# Designing a nanobody against a Gelechioidea fatty-acid binding protein

The target is a cytosolic fatty-acid binding domain-containing protein from Gelechioidea.

Target sequence: MSYLGKEYHLESQENFEAFLDTFGPDAPEAFKKAMLNQKAFLKLVKNGDSYTLYTNSVDNTTKELTFKSGVEFDEQLRGNACKTTITVDGNVVTQVQKFDNGVVMTIKREFTDNQLVATITMSQWDGVAKRIYKA

Starting nanobody, numbered sequentially along its chain: QVQLQESGGGLVQAGGSLRLSCAASGNNLSTYDVGWYRQAPGKEREFVAGIVWGLTVYADSVKGRFTISRDNAKNTVYLQMNSLKPEDTAVYYCAAWRTFSRTSYWGQGTQVTVSS

The predicted pose of the binder on its target:
């Protein structure tokens, strides 16, 4: 799969501010600004039957998630626990995060040689957000 | 349900420091997003500092002067306010919410007055 090992860097986003508005009452402007201005990257590496997903946070910390396709694991998102499953199916990588409050977030990542389209949905939100990365 | 109580407000000279505390009861704050807001007379309530989805964020007007922190063992959130200015005079409110929830919990506020 030609996308494995490539770095994809965030280029644009669609409806992402509306998604961020779901994060709390009067979704703090400072929080939304930090998230909207993130210079995010993503890389997926395969080692045998395991994968490692490399991403960065807005505070410049790097996150590494090692997983087997379709096998649920415990994930900590900056102190917020969730049950996460990442499924690799060709060029489509789907991440499902189940939070303790019953919210389910789904991130569908569609890779090509030069682009990654990440589509974000959430169980209690009727919108769809996209983040578009370039290799 | 969580109940929040602020303390530590008062009168302080410009350039001085105060530490605000927000004690929680009824539930554990460790799984909540938390924030400090303030409201000066005749103005709308504004965000000051918060820990939102694990990201610590500050309003531009307080960045470098204020520090938010959390002590989960004491179920308490703090706001350390240094280099205080008269324009920091306001009632300061502690707030907590679960991420993705429209329900938020607020304290009754504590007055901070900075004299020139």
């Amino acid at each position: 799969m030609s996308y494995l090992g490539k770095e994809y860097h965030l280029e644009s986003q669609e409806n992402f501010e509306a998604f961020l508005d779901t994060f709390g009452p009067d979704a703090p402007e400072a929080f939304k600004k930090a998230m909207l201005n993130q210079k995010a990257f993503l890389k997926l590496v395969k080692n045998g039957d395991s994968y490692t997903l490399y991403t960065n946070s807005v505070d410049n910390t790097t996150k590494e998630l090692t997983f087997k396709s379709g096998v649920e694991f415990d994930e900590q998102l900056r102190g917020n626990a969730c049950k996460t499953t990442i499924t690799v199916d060709g060029n489509v990588v789907t991440q499902v995060q189940k939070f303790d409050n019953g919210v389910v977030m789904t991130i569908k990542r569609e890779f090509t040689d030069n682009q990654l389209v990440a589509t974000i949905t959430m169980s209690q939100w009727d919108g769809v957000a996209k983040r578009i990365y370039k290799a | 349900q969580v109940q929040l109580q602020e303390s530590g407000g008062g009168l302080v000279q410009a350039g001085g420091s105060l530490r605000l505390s927000c004690a929680a009861s009824g539930n554990n704050l460790s799984t909540y997003d938390v924030g400090w807001y303030r409201q000066a007379p005749g103005k709308e309530r504004e965000f000051v500092a918060g820990i939102v989805w694990g990201l610590t964020v500050y309003a531009d007007s307080v960045k470098g002067r204020f520090t938010i922190s959390r002590d989960n063992a004491k179920n308490t959130v703090y706001l350390q306010m240094n280099s205080l200015k008269p324009e920091d005079t306001a009632v300061y409110y502690c707030a907590a919410w679960r991420t993705f929830s429209r329900t938020s919990y607020w304290g009754q506020g504590t007055q901070v007055t900075v004299s020139s």

All structures and outcomes here are computed predictions, unverified by measurement.

## 1. Candidate T31Y

Q: Does the nanobody replacement T31Y sacrifice predicted binding strength?

A: No, predicted strength is preserved. Neither threonine nor tyrosine at this CDR1 position holds a steady target contact, although the binder's Arg98 gains a salt bridge with target Asp100. The starting design remains the reference on which candidates are built.

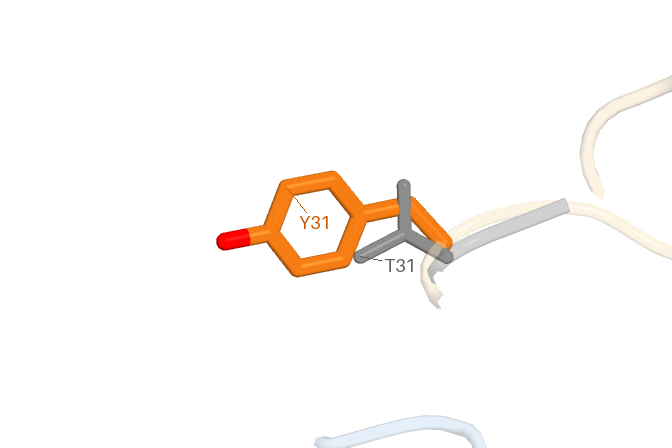
T31Y, with the old side chain gray and the new one orange; target residues, otherwise blue, are too distant to appear. Each close-up shows one of several predicted models, with close polar atoms joined by dashes; the text goes by what most predictions agree on, which may be fewer bonds.

## 2. Candidate D33S, G54Q, F100G

Q: Do D33S, G54Q and F100G reduce predicted affinity?

A: Yes, predicted affinity decreases, so the reference stays. In CDR3, Gly100 keeps the backbone hydrogen bond to target Thr22 but loses the ring's packing against target Thr22, Phe23, Val103 and Met122. That loss plausibly matters, though the replacements are not separated.

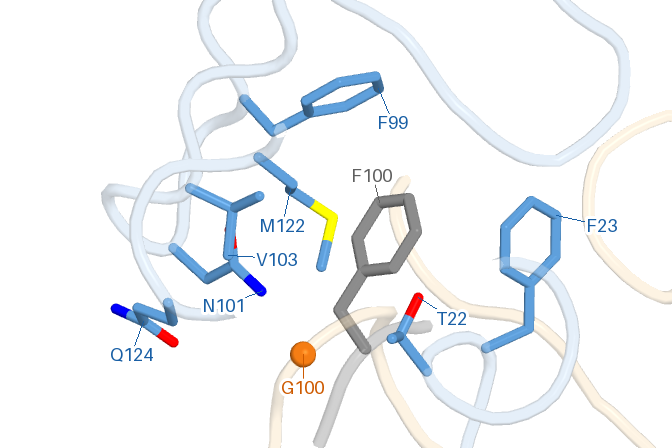
F100G beside target Thr22, Phe23, Val103 and Met122.

## 3. Candidate F100M

Q: Is F100M expected to strengthen, weaken or preserve binding?

A: It strengthens binding, by this estimate, and is carried forward. The binder's Met100 keeps target Thr22 and Met122, trading Phe23 and Val103 for Gln124 and Trp125. A flexible hydrophobic chain may fit this patch better than a rigid ring.

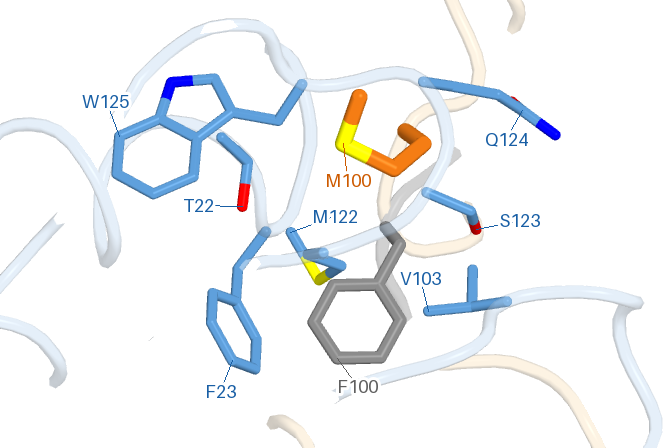
F100M beside target Thr22, Met122, Gln124 and Trp125.

## 4. Candidate V52I, L55V, T56I

Q: Is combining V52I, L55V and T56I a predicted gain or loss for binding?

A: A predicted gain, and all three CDR2 replacements join the reference. Ile52 adds target Phe23 to its contacts, Val55 adds target Met35, and Ile56 rests against target Arg78, where threonine had no steady partner. The pose shifts, and CDR1 gains contacts with target Asn80, Ala81 and Asp100. Broader hydrophobic packing probably helps, but no single replacement can take the credit.

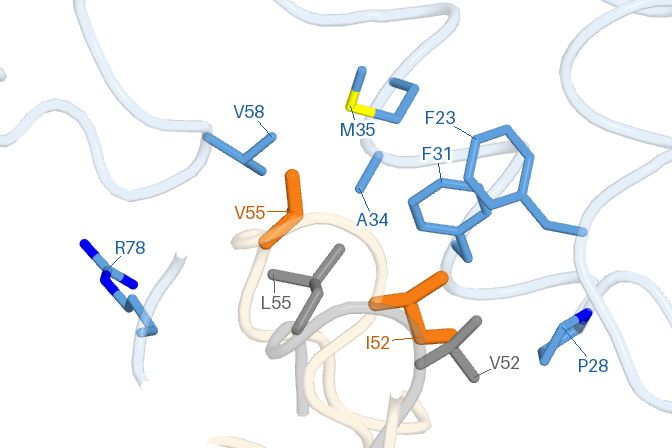
L55V and V52I near target Phe23, Phe31, Met35 and Val58.

## 5. Candidate D33S, Y58I, T99K

Q: Do D33S, Y58I and T99K sacrifice modelled binding strength?

A: Yes, modelled strength falls sharply, and none is kept. The binder's Ser33 loses aspartate's hydrogen bond to target Asn80, while its position 58 had little contact to lose. Its Lys99 lies against target Phe99 and Met122, where a charge among hydrophobic groups may be costly.

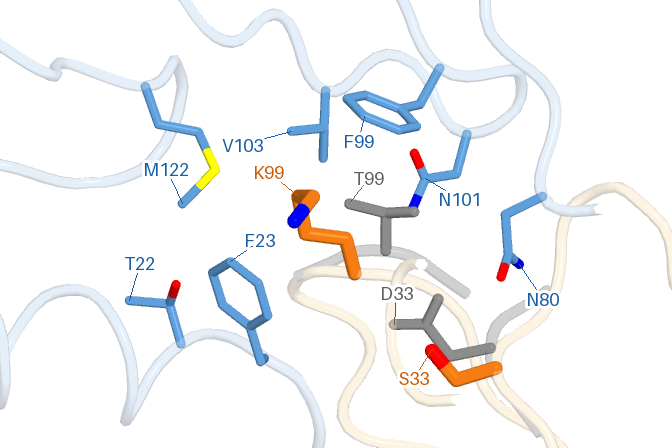
T99K and D33S near target Asn80, Phe99 and Met122.

## 6. Candidate T31H, I51E, T99D

Q: Do T31H, I51E and T99D reduce computed affinity?

A: Yes, computed affinity drops greatly, so the reference stands. The binder's Glu51 gains a salt bridge with target Arg78, but the pose shifts, His31 loses the hydrogen bond to target Asp100, and Asp99 leaves target Phe99. Either charge may be unwelcome at binder position 99, though neither is tested alone.

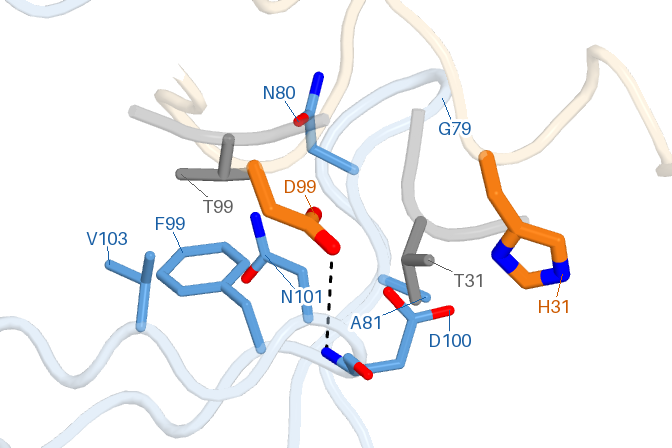
T99D and T31H near target Phe99, Asp100 and Asn101.

## 7. Candidate I51L

Q: By your best estimate, does I51L strengthen, weaken or preserve binding?

A: It weakens predicted binding and is dropped. Both isomers only graze target Arg78, so local contacts explain little. Elsewhere, some hydrogen bonds appear, but the binder's Asp60 loses its salt bridge with target Lys33.

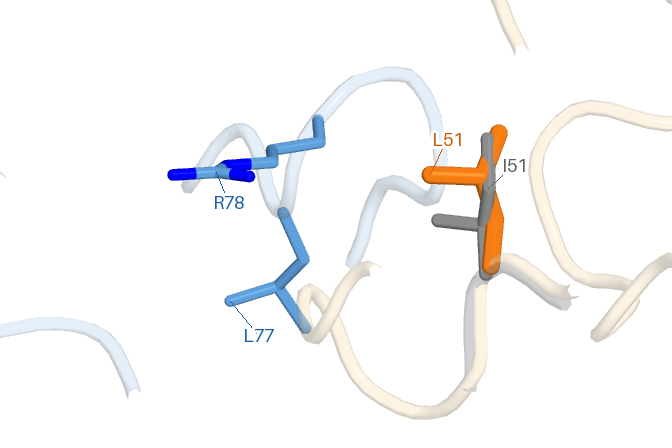
I51L beside target Leu77 and Arg78.

## 8. Candidate T31N, M100F, R102P

Q: Is the T31N, M100F and R102P variant a modelled gain or loss?

A: A loss for modelled binding, leaving the reference unchanged. The binder's Asn31 lacks the hydrogen bond to target Asp100, Phe100 gives up target Gln124 and Trp125 for Phe23, and Pro102 merely brushes target Pro25, as arginine did. The pose also moves. The result agrees with the earlier preference for methionine without isolating it.

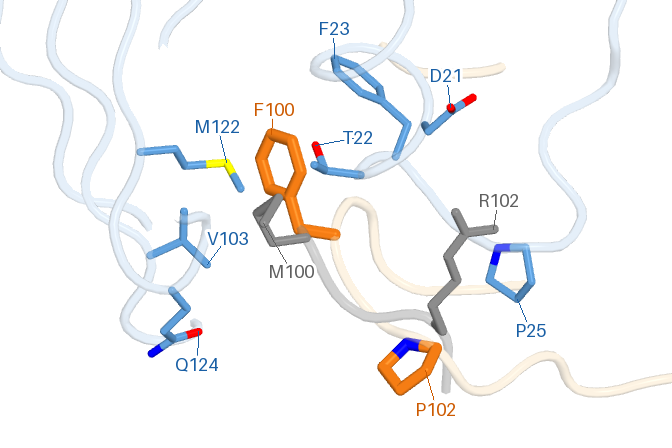
M100F and R102P near target Phe23, Pro25 and Met122.

## 9. Candidate V55A, R98K, T99I

Q: Do V55A, R98K and T99I sacrifice predicted binding strength?

A: No, predicted strength improves greatly, making this the new reference. The binder's Ile99 keeps the backbone hydrogen bond to target Asn101 and extends its packing from target Phe99 to Phe23 and Val103. Lys98 preserves the salt bridge with target Asp100, while the smaller Ala55 lets go of target Met35. Isoleucine is branched like threonine but lacks its hydroxyl, which likely suits this nonpolar patch, although the gain belongs to the trio.

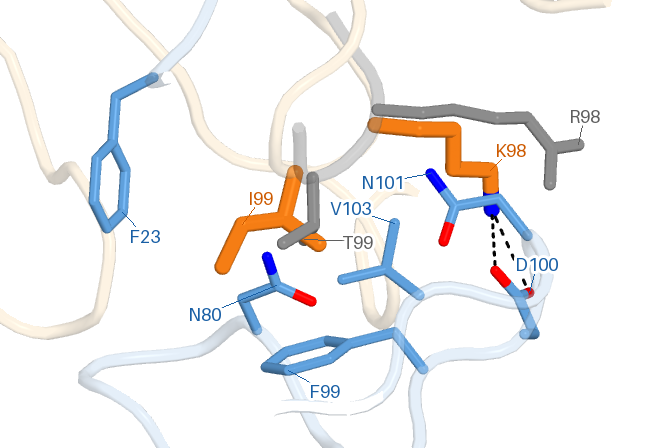
T99I and R98K near target Phe23, Phe99, Asp100 and Val103.

## 10. Candidate Y32L

Q: Does Y32L reduce the binder's expected affinity?

A: Yes, expected affinity decreases, so Tyr32 stays. The backbone hydrogen bond to target Asn80 survives. The cost may be indirect, as the binder's Trp53 and Ala55 lose contact with target Ile107 and Val58, respectively.

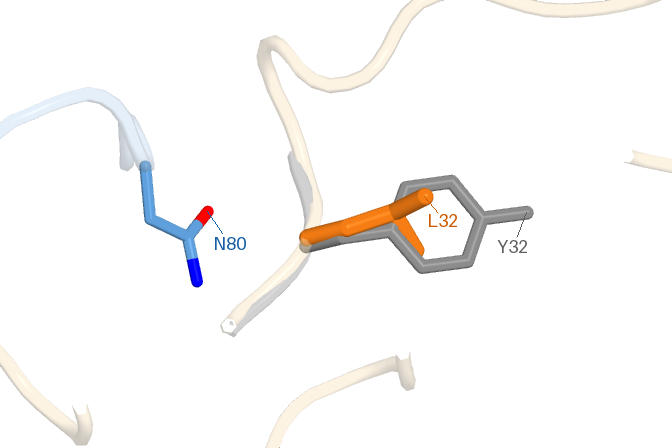
Y32L beside target Asn80.

## 11. Candidate V57A

Q: Is V57A predicted to strengthen, weaken or preserve binding?

A: It preserves binding, by this estimate. Alanine still meets target Phe31, suggesting that valine's extra bulk adds little. The reference keeps Val57.

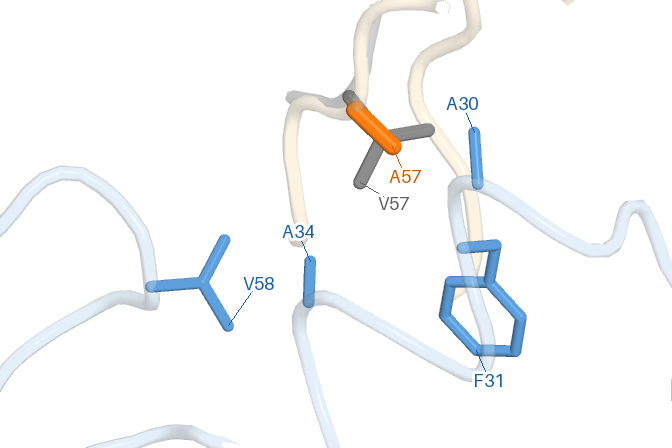
V57A near target Ala30 and Phe31.

## 12. Candidate D33N

Q: Is D33N a gain or a loss for computed binding?

A: A computed loss, so Asp33 remains. The neutral amide still hydrogen-bonds to target Asn80, so that contact does not explain the result. Other contacts rearrange, and the salt bridge from binder Asp60 to target Lys33 disappears.

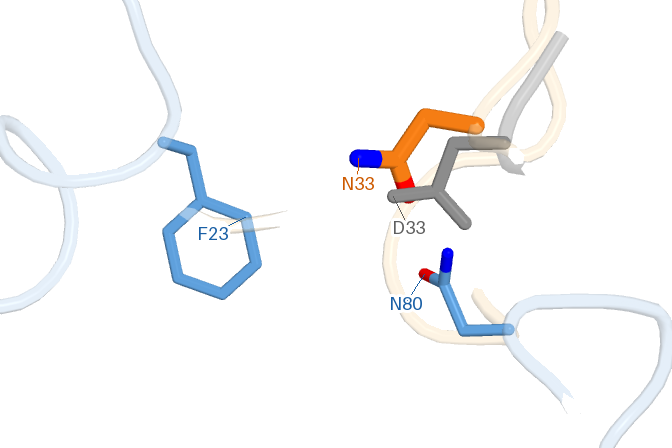
D33N near target Phe23 and Asn80.

## 13. Candidate Y32H, W97F, R102G

Q: Do Y32H, W97F and R102G sacrifice modelled binding strength?

A: Yes, much modelled strength is lost, and all three are discarded. The binder's Trp97 had hydrogen-bonded to the target backbone at Gly24, and its Arg102 at Asp21, Phe23 and Pro25. Phenylalanine and glycine have no side-chain donors to do this. The pose shifts, and binder His32 bonds to target Gly79 instead of Asn80, so several causes are possible.

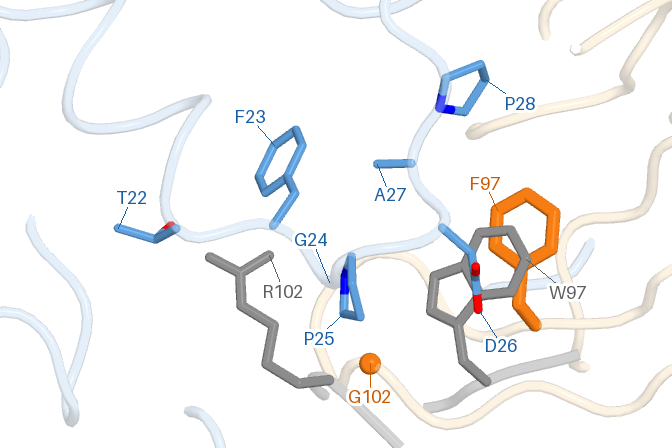
R102G and W97F near target Phe23, Gly24, Pro25 and Pro28.

## 14. Candidate D33S, I99V, M100F

Q: Do D33S, I99V and M100F reduce predicted affinity?

A: Yes, predicted affinity falls steeply, and the reference holds. The binder's Ser33 loses the hydrogen bond to target Asn80, and the shorter Val99 no longer reaches target Phe99 or Val103. Binder Phe100 gains target Phe99 but misses Phe19 and Met105. These losses may add up.

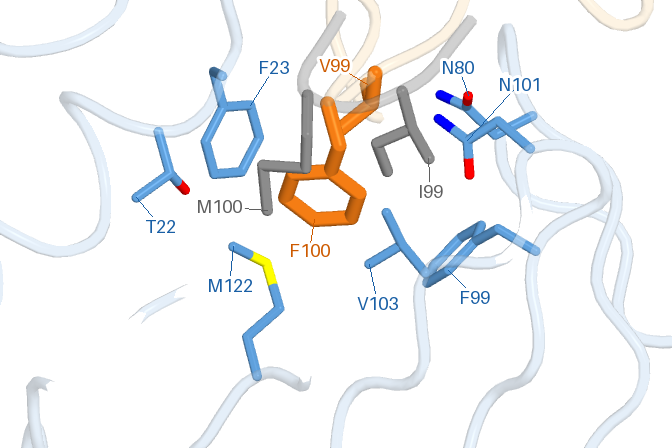
M100F and I99V near target Phe23, Phe99, Val103 and Met122.

## 15. Candidate A55Q, A59I, K98G

Q: By your estimate, do A55Q, A59I and K98G strengthen, weaken or preserve binding?

A: They preserve predicted binding and are not adopted. The binder's Gln55 adds packing against target Met35 and Ser57 and a hydrogen bond to target Val58's backbone. Gly98 forfeits the salt bridge with target Asp100, while Ile59 stays peripheral. Gains and losses may cancel.

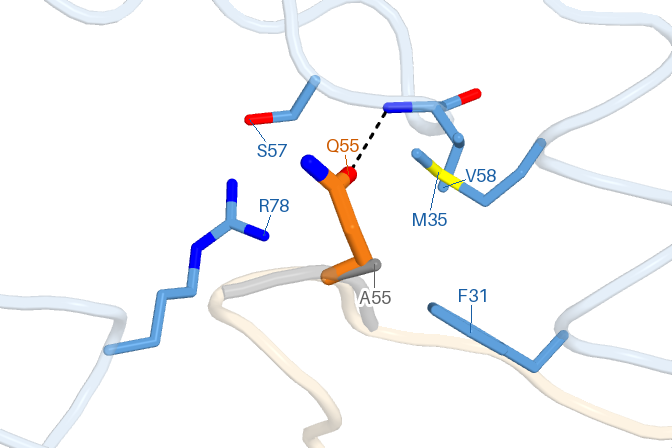
A55Q near target Phe31, Met35, Ser57 and Val58.

## 16. Candidate R102E

Q: Is R102E a gain or a loss for predicted binding?

A: A predicted loss, so the binder keeps Arg102. Glutamate rests against target Pro25 but loses the hydrogen bonds to the target backbone. Carbonyl oxygens need a donor, which arginine supplies and a carboxylate does not, probably explaining the decline.

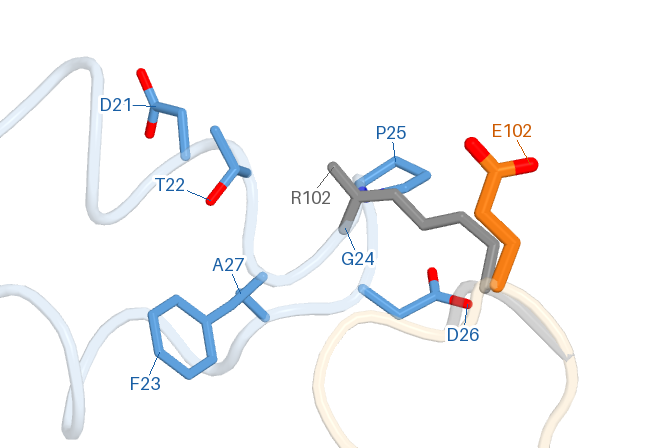
R102E near target Asp21, Phe23 and Pro25.

## 17. Candidate A59W

Q: Does A59W sacrifice computed binding strength?

A: Yes, computed strength declines, and Ala59 stays. Alanine skims target Ala30, whereas tryptophan finds no steady partner. The effect may be indirect: binder Tyr32 loses its bond to target Asn80, and binder Trp53 its contact with target Ile107.

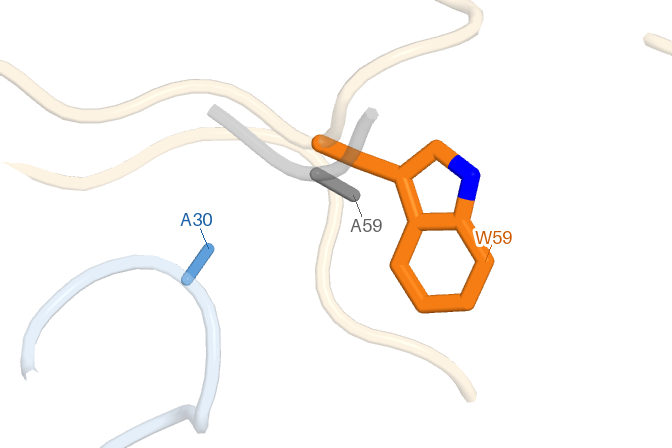
A59W beside target Ala30.

## What this target wants from a binder

The best design is candidate 9, carrying V52I, L55A, T56I, R98K, T99I and F100M. It is predicted to bind far better than the start, with a confidently modelled interface.

Final sequence: QVQLQESGGGLVQAGGSLRLSCAASGNNLSTYDVGWYRQAPGKEREFVAGIIWGAIVYADSVKGRFTISRDNAKNTVYLQMNSLKPEDTAVYYCAAWKIMSRTSYWGQGTQVTVSS

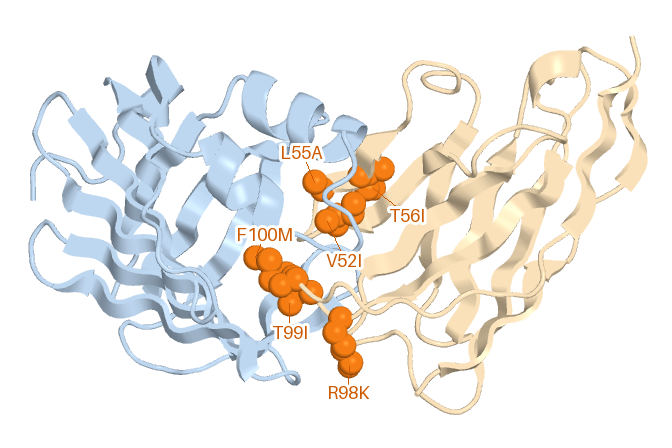
The final complex, with the target pale blue, the binder pale orange and side chains differing from the start as orange spheres.

The predictions favor a hydrophobic core around target Phe23. The binder's Ile99 and Met100 pack there and against target Val103, while its Trp53, never replaced, also reaches target Phe19, Met35, Met105 and Ile107. Nonpolar Ile52, Ala55 and Val57 in CDR2 cover target Phe31, with some apparent latitude at positions 55 and 57, and Ile51 and Ile56 lie against target Arg78.

Around that core, they favor polar anchors on the binder: Thr31 and Lys98 for target Asp100, Asp33 for target Asn80, Asp60 for target Lys33, and the donors Trp97 and Arg102 for the target backbone between Asp21 and Pro25.

In the binder, single replacements argue against Leu32, Asn33, Leu51, Trp59, Phe100 and Glu102. Less certainly, because the evidence comes from combinations, the predictions favor avoiding a charge at 99, serine at 33, glycine at 100 and loss of the donor at 97.